# Building a Minibinder for the RNA Polymerase Sigma Factor YlaC

The target is the RNA polymerase sigma factor YlaC from Corynebacterium, and the binder is a 64-residue minibinder.

Target sequence: MSTPSADDQRQFTLTYNETYTKVLAYLRRRSDADTAADLTAEVFVRAWRSREALWDAKHELAWLYGVARNVLLEFYRQRDHDQQGISALEGGASTQRTGGLPQVEHAAPDVTASVDSALDISRTLTSLTRSDQELLTLHAWEGLDAPQIAEVLGIAPGTARVHLHRARSRLAGALAGTPQTHYGSKATR

Starting binder sequence: SSEERRELIRQAVELLMSLVEEGKSAAEIRRRVREFVEENGIEVSEVRAYLYQKGDPFYYLLPP

Structure prediction before any mutation:
Amino acid sequence: MSTPSADDQRQFTLTYNETYTKVLAYLRRRSDADTAADLTAEVFVRAWRSREALWDAKHELAWLYGVARNVLLEFYRQRDHDQQGISALEGGASTQRTGGLPQVEHAAPDVTASVDSALDISRTLTSLTRSDQELLTLHAWEGLDAPQIAEVLGIAPGTARVHLHRARSRLAGALAGTPQTHYGSKATR
Amino acid sequence: SSEERRELIRQAVELLMSLVEEGKSAAEIRRRVREFVEENGIEVSEVRAYLYQKGDPFYYLLPP
């Protein structure tokens, strides 16, 4: 307790308590619950080591999302390497994926509700480039503005603003090309 | 005894903190701490509980 870093631990604990759930949610949306828990731990180990940069950041949460993004990219790169050498279906070494939690719980069957609008939006989003998808989801799901997105992605704020604007326009255009789009309905008149 | 067990738990925490400061990954920290507790006849849950009781945020590094 009486280490030279006691004040640092108190300050870091406050940051952790304010940001943990958001970082976990960011990772869970882009992976799964077990993976997200593991990667969140890695994010905060890195954040502790770089805590001076964290506390100097203009947007602490965006800085943490930047770390989380790097950790996530590393995770997928390593997983791709492992799958090249080993069948993923045979991966008993894959800890969280061995069916840990859920049995399946299907799912009260939804016999007919195709949720066509939700599927159309989801298909439209996934039809865009991965760069566009990242910009749009950082904005829509994490609620970030262009300067914060710039910090997450390590790009200039002006670049983030232009790319986000274009990504939003491409999404709107793609939605207008689908039946019953909200943009299409308004834009035609 | 219980004093010896508490000292081993404290040593596990010191190992954890040194690995954090050395720049080891969360996965490597967990592995090294797990190896230490197994070799010394204590449980990971005891180390995690010690950290949690002290309000130490690093309890999140260890599985429940």
């Amino acid at each position: 307790m009486s280490t030279p870093s006691a004040d640092d631990q108190r300050q870091f604990t406050l940051t952790y308590n304010e940001t943990y759930t958001k970082v976990l949610a960011y990772l869970r949306r882009r992976s799964d619950a077990d993976t997200a828990a593991d990667l969140t731990a890695e994010v905060f180990v890195r954040a502790w080591r770089s805590r001076e940069a964290l506390w100097d950041a203009k947007h602490e949460l965006a800085w943490l999302y930047g770390v989380a993004r790097n950790v996530l990219l590393e995770f997928y790169r390593q997983r791709d390497h492992d799958q090249q050498g080993i069948s993923a279906l045979e991966g008993g070494a894959s800890t969280q994926r061995t069916g840990g939690l859920p049995q399946v719980e299907h799912a009260a069957p939804d016999v007919t509700a195709s949720v066509d609008s939700a599927l159309d939006i989801s298909r439209t989003l996934t039809s865009l480039t991965r760069s566009d998808q990242e910009l749009l989801t950082l904005h829509a799901w994490e609620g970030l503005d262009a300067p914060q997105i710039a910090e997450v992605l390590g790009i200039a704020p002006g670049t983030a603003r232009v790319h986000l604007h274009r990504a939003r326009s491409r999404l709107a255009g793609a939605l207008a090309g689908t039946p019953q789009t909200h943009y299409g309905s308004k834009a035609t008149r | 005894s219980s004093e010896e067990r508490r000292e081993l738990i404290r040593q596990a925490v010191e190992l954890l903190m040194s690995l954090v400061e050395e720049g080891k990954s969360a996965a490597e920290i967990r592995r090294r701490v797990r190896e230490f507790v197994e070799e010394n006849g204590i449980e990971v849950s005891e180390v995690r509980a010690y950290l949690y009781q002290k309000g130490d945020p690093f309890y999140y590094l260890l599985p429940p």

Structures and outcomes alike are computed: each verdict is a prediction model's view of the interface, not a lab result.

## The binder's second helix

With A26M and A27R together, the binder is expected to bind less tightly than the starting design, which is the first reference. In that reference, Ala26 sits on helix 2, packs against the target's Ala41 and Glu42, and hydrogen-bonds to Glu42 through its own backbone. Its neighbor Ala27 has no steady target contact. The variant's pose is too uncertain to show what replaces these contacts. Perhaps the larger side chains crowd a close approach, but the pair can't be separated. The reference stays as it was.

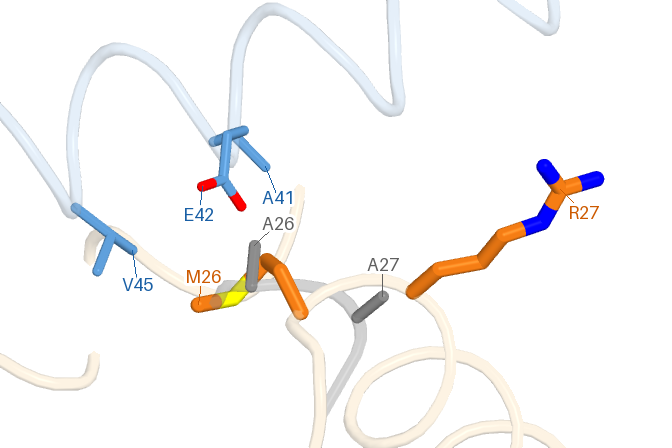
Close-up of A26M and A27R, with the old side chains in gray, the new ones in orange and the target's Ala41, Glu42 and Val45 in blue. In every panel, a dashed line is a polar contact in that particular model; the text goes by what most predictions agree on, which may be fewer bonds.

Bearing the R30F substitution, the binder is predicted to bind the target less strongly than the reference. Arg30, also on helix 2, forms a salt bridge with the target's Asp38. Phenylalanine has no charge, so it can't keep that bridge, and this probably contributes to the loss. The model offers no dependable placement for the new ring. The mutation is dropped.

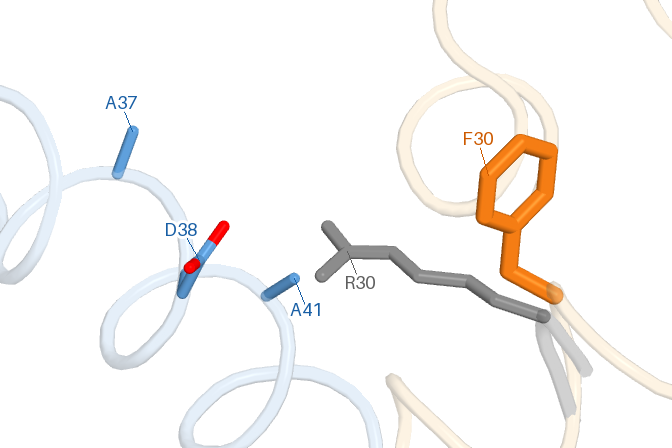
Close-up of R30F beside the target's Ala37, Asp38 and Ala41.

What R30D does, basically, is reduce predicted binding relative to the same reference. The position again faces the target's Asp38, but now the binder's side chain is negative too. A likely reason is that the salt bridge gives way to two like charges, though the variant's own contacts can't be read with confidence. Arg30 stays.

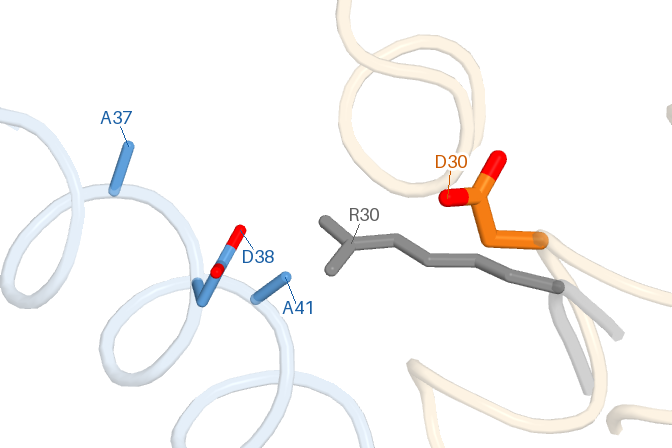
Close-up of R30D beside the target's Ala37, Asp38 and Ala41.

## The fourth helix and the loop before it

Against the target, the P57K and L61Y variant is predicted to perform far worse than the running best. Both positions lie on helix 4, near the binder's C-terminus. In the reference, Pro57 packs against the target's Phe12 and Leu61 against its Val45. The mutations put a charged chain at the first site and a bulkier, more polar one at the second, which may suit these greasy neighbors poorly. No reliable pose emerges, and the round doesn't show which change matters more. Neither is kept.

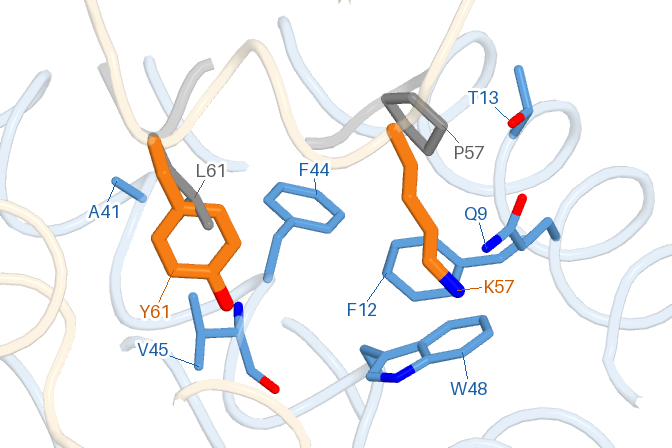
Close-up of P57K and L61Y, laid onto the earlier design's pose, with the target's Gln9, Phe12, Thr13, Ala41, Phe44, Val45 and Trp48.

With D56S and F58S, the binder is expected to bind far less tightly than the reference. Asp56, in the loop leading into helix 4, only grazes the target's Gln9, while Phe58 packs against its Trp48. Serine is small and polar, so losing the large hydrophobic surface at 58 is a plausible cause. Still, the two mutations arrive together, and the variant's contacts remain unresolved. The reference is unchanged.

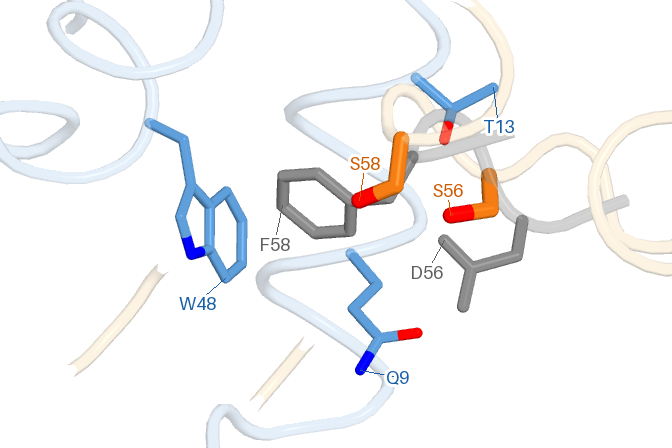
Close-up of D56S and F58S near the target's Gln9, Thr13 and Trp48.

Bearing the P57K and Y60D substitutions, the binder is predicted to bind the target far less strongly than the reference. Pro57 packs against the target's Phe12, as before. Tyr60 packs against Tyr16, Ala41 and Phe44, and its side chain hydrogen-bonds to the backbone of Val45. Aspartate is shorter and charged, so it probably can't replace that broad packing. The model gives no trustworthy view of the new contacts, and the blame can't be divided between the two sites. Both mutations are set aside.

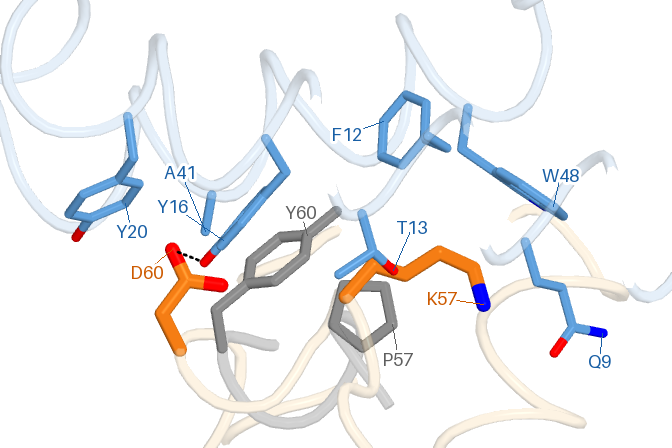
Close-up of P57K and Y60D near the target's Gln9, Phe12, Thr13, Tyr16, Tyr20, Ala41 and Trp48.

What D56N does, basically, is boost predicted binding over the reference. Asparagine is close to aspartate in size but carries no charge. It makes only slight contact with the target's Gln9 and Thr13, where Asp56 touches Gln9 alone. A neutral, polar side chain may simply sit more easily beside these two polar residues. Elsewhere, the backbone of the binder's Gly23 gains a hydrogen bond to the target's Arg49. D56N is carried forward, and the design that holds it becomes the new reference.

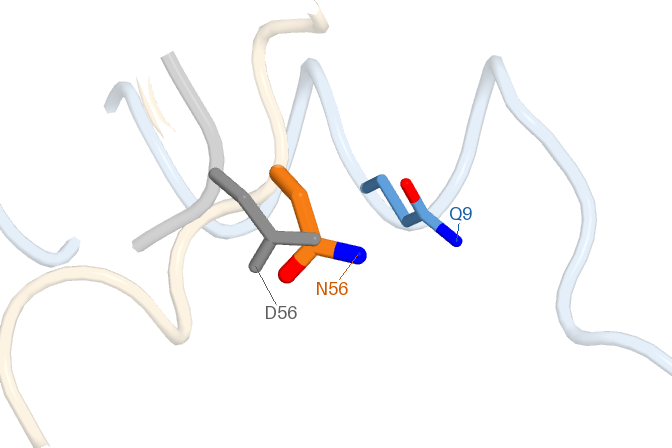
Close-up of D56N beside the target's Gln9.

Against the target, the F58N variant is predicted to perform far worse than the running best. In the updated reference, Phe58 packs against both Val45 and Trp48 of the target. Asparagine is smaller and polar, so it likely gives up much of that hydrophobic contact. This time position 58 changes alone, so the loss belongs to this mutation. The pose is too unsure to say where the new side chain goes. Phe58 remains.

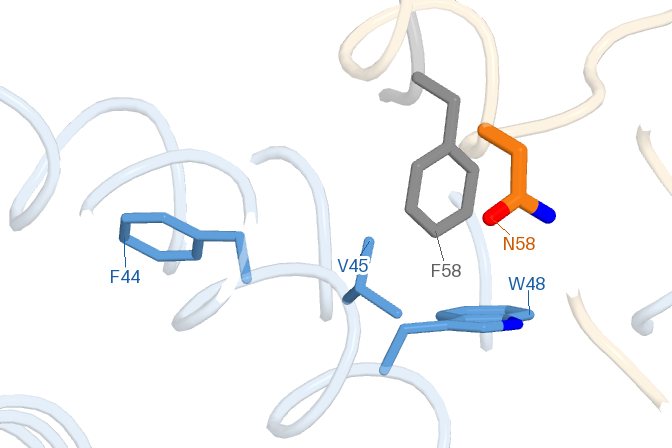
Close-up of F58N near the target's Phe44, Val45 and Trp48.

## Position 60 and a distant loop

With E43S and Y60F, the binder is expected to bind more tightly than the reference. Residue 43 lies in a loop and has no steady target contact before or after. At position 60 on helix 4, tyrosine packs against the target's Tyr16 and Phe44 and hydrogen-bonds to the backbone of Val45. Phenylalanine lacks the hydroxyl, so that bond goes, but the ring now packs against Tyr16, Ala41, Phe44 and Val45.

Not every change is a gain: Val20 no longer packs against Trp48, Ile29 loses Val45, and Gly23 loses its backbone bond to Arg49. The wider packing at 60 may outweigh these losses, but the round can't assign credit between the two mutations. Both join D56N in the new reference.

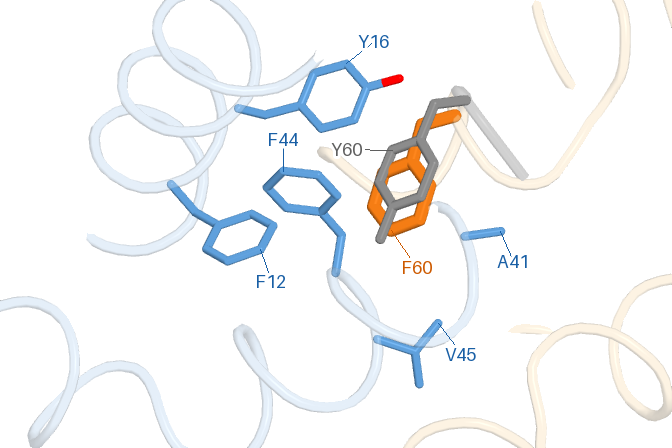
Close-up of Y60F near the target's Phe12, Tyr16, Ala41, Phe44 and Val45.

## Helix 3 and the start of helix 2

Bearing the L51M substitution, the binder is predicted to bind the target less strongly than the reference. Leu51 is on helix 3 and has no steady contact with the target, and neither does Met51. The contacts therefore don't explain the result. Leucine is retained.

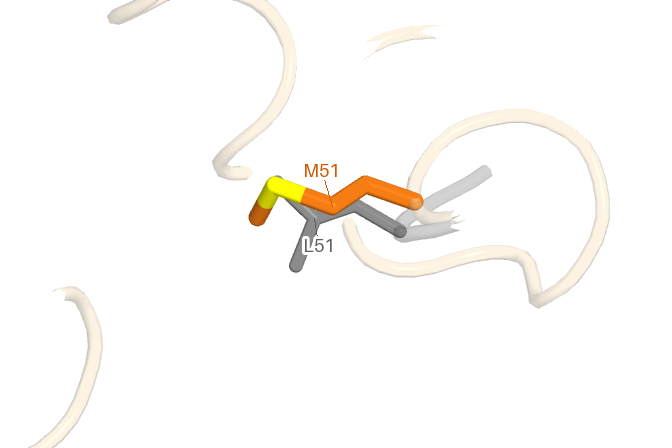
Close-up of L51M, with no target residue close enough to be drawn.

What S25V does, basically, is reduce predicted binding relative to the reference. Ser25 sits in the loop just before helix 2 and lightly brushes the target's Glu42. Valine packs against Glu42 more fully, so more contact doesn't mean a better result here. One possible reason is that a greasy side chain is a poor partner for a charged one. Serine is kept.

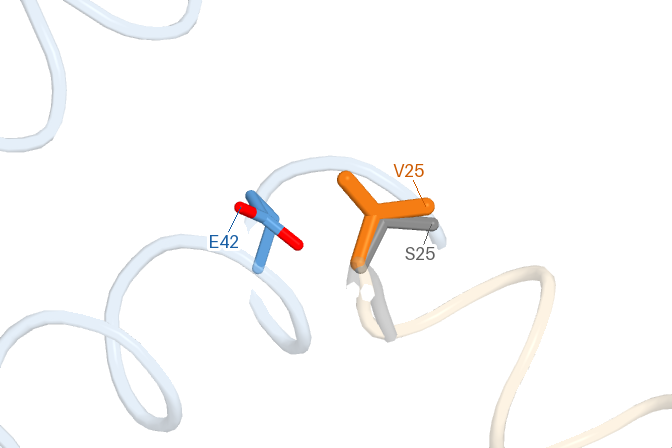
Close-up of S25V beside the target's Glu42.

Against the target, the A26V variant is predicted to perform worse than the running best. Val26 still packs against the target's Ala41 and Glu42 and keeps the backbone hydrogen bond to Glu42. The binder's Phe58 even gains packing against Val45. Nothing in these contacts accounts for the drop, so the cause stays open. Ala26 remains in the reference.

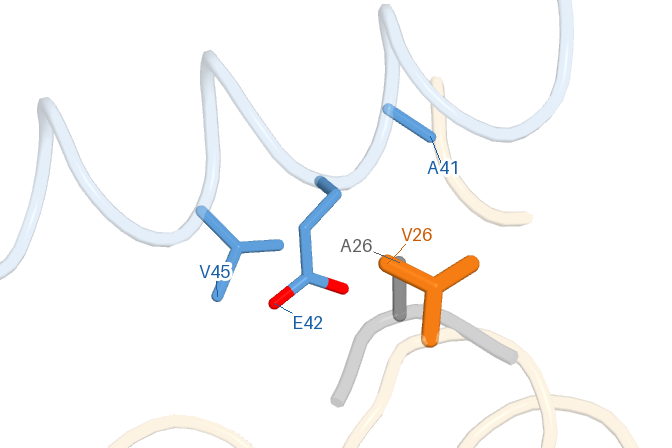
Close-up of A26V near the target's Ala41, Glu42 and Val45.

## Helix 4 against the target's Val45 and Trp48

With L61F, the binder is expected to bind far less tightly than the reference. Leu61 packs against the target's Val45. Phenylalanine is hydrophobic too, so greasiness alone isn't enough; its bulky ring may fit badly here. The model can't place it with confidence, so that remains an inference. Leu61 stays.

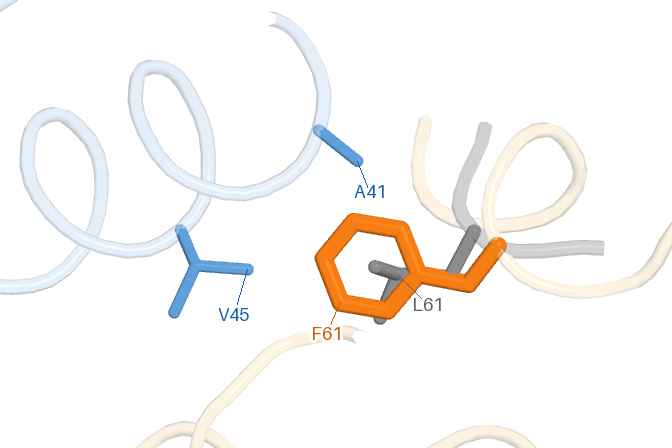
Close-up of L61F near the target's Ala41 and Val45.

Bearing the F58M substitution, the binder is predicted to bind the target far more strongly than the reference. Phe58 packs against the target's Trp48, and Met58 does the same. Methionine keeps the site hydrophobic, which fits the poor result for asparagine, but the listed contacts don't show why it surpasses phenylalanine. F58M joins D56N, E43S and Y60F in the new reference.

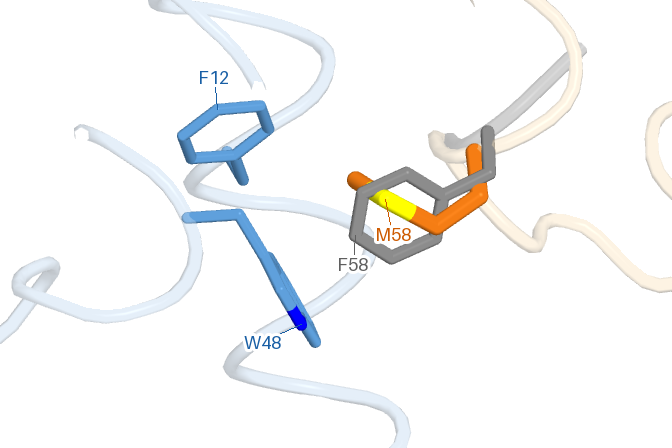
Close-up of F58M near the target's Phe12 and Trp48.

## Positions 25 and 60 revisited

What S25R does, basically, is leave predicted binding about as it was in the reference. Ser25 only skims the target's Glu42, whereas Arg25 packs against it and forms a salt bridge with Glu74. The new side chain also lies close to the target's Arg46, which carries the same positive charge. The attraction and the repulsion may roughly cancel. Serine stays in the reference.

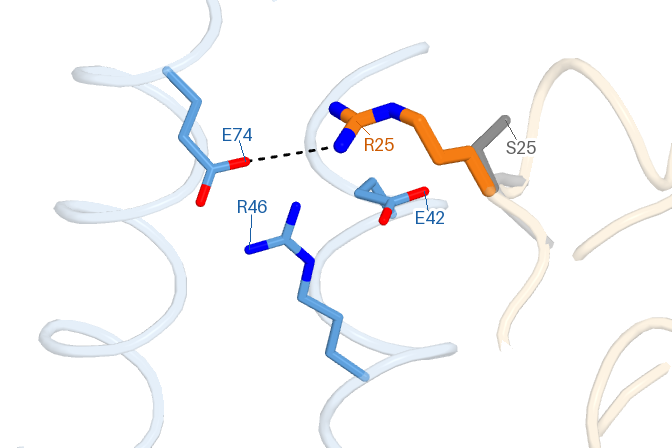
Close-up of S25R near the target's Glu42, Arg46 and Glu74.

Against the target, the F60I variant is predicted to perform about on par with the running best. Phe60 packs against the target's Tyr16, Ala41, Phe44 and Val45, while Ile60 keeps only Tyr16 and Phe44. Isoleucine is still hydrophobic, which may be enough to hold the site despite the narrower contact. Phe60 is kept.

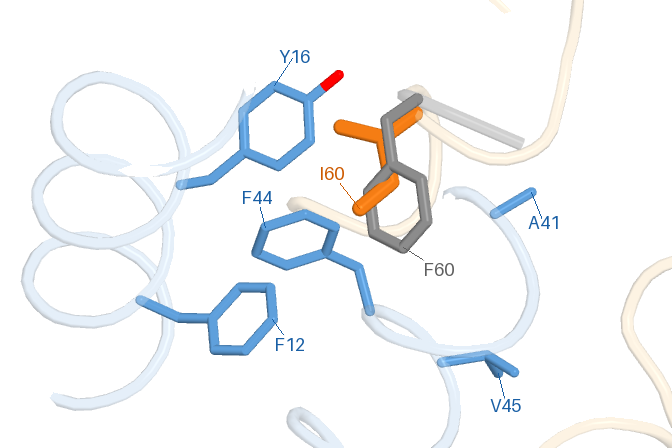
Close-up of F60I near the target's Phe12, Tyr16, Ala41, Phe44 and Val45.

## What this target wants from a binder

The overall best is the reference carrying E43S, D56N, F58M and Y60F, predicted to bind far more strongly than the starting design.

Final binder sequence: SSEERRELIRQAVELLMSLVEEGKSAAEIRRRVREFVEENGISVSEVRAYLYQKGNPMYFLLPP

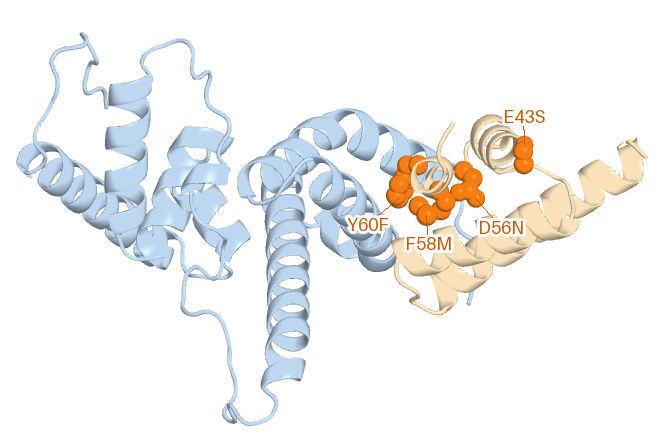
The whole final complex, with the target in pale blue, the binder in pale orange and the side chains that differ from the start as orange spheres.

The predictions favor a hydrophobic face on helix 4. Position 58 wants a greasy side chain against the target's Trp48, with methionine ahead of phenylalanine and asparagine a poor choice. Position 60 also favors a hydrophobic side chain: phenylalanine and isoleucine come out about even. Position 61 favors leucine beside Val45, and a bulky ring there is best avoided. Pro57 packs against Gln9, Phe12 and Trp48 in the final design; lysine there appears only in poor pairs, so its own effect is unknown.

On helix 2, the predictions favor a positive charge at position 30, facing Asp38, and alanine at 26, where valine does worse even though it keeps the contacts. In the loops, neutral asparagine is preferred to aspartate at 56. At 25, serine and arginine are nearly equal, while valine is less favored beside Glu42. The share owed to E43S is unresolved, and the setback from L51M is a reminder that a residue can matter without touching the target.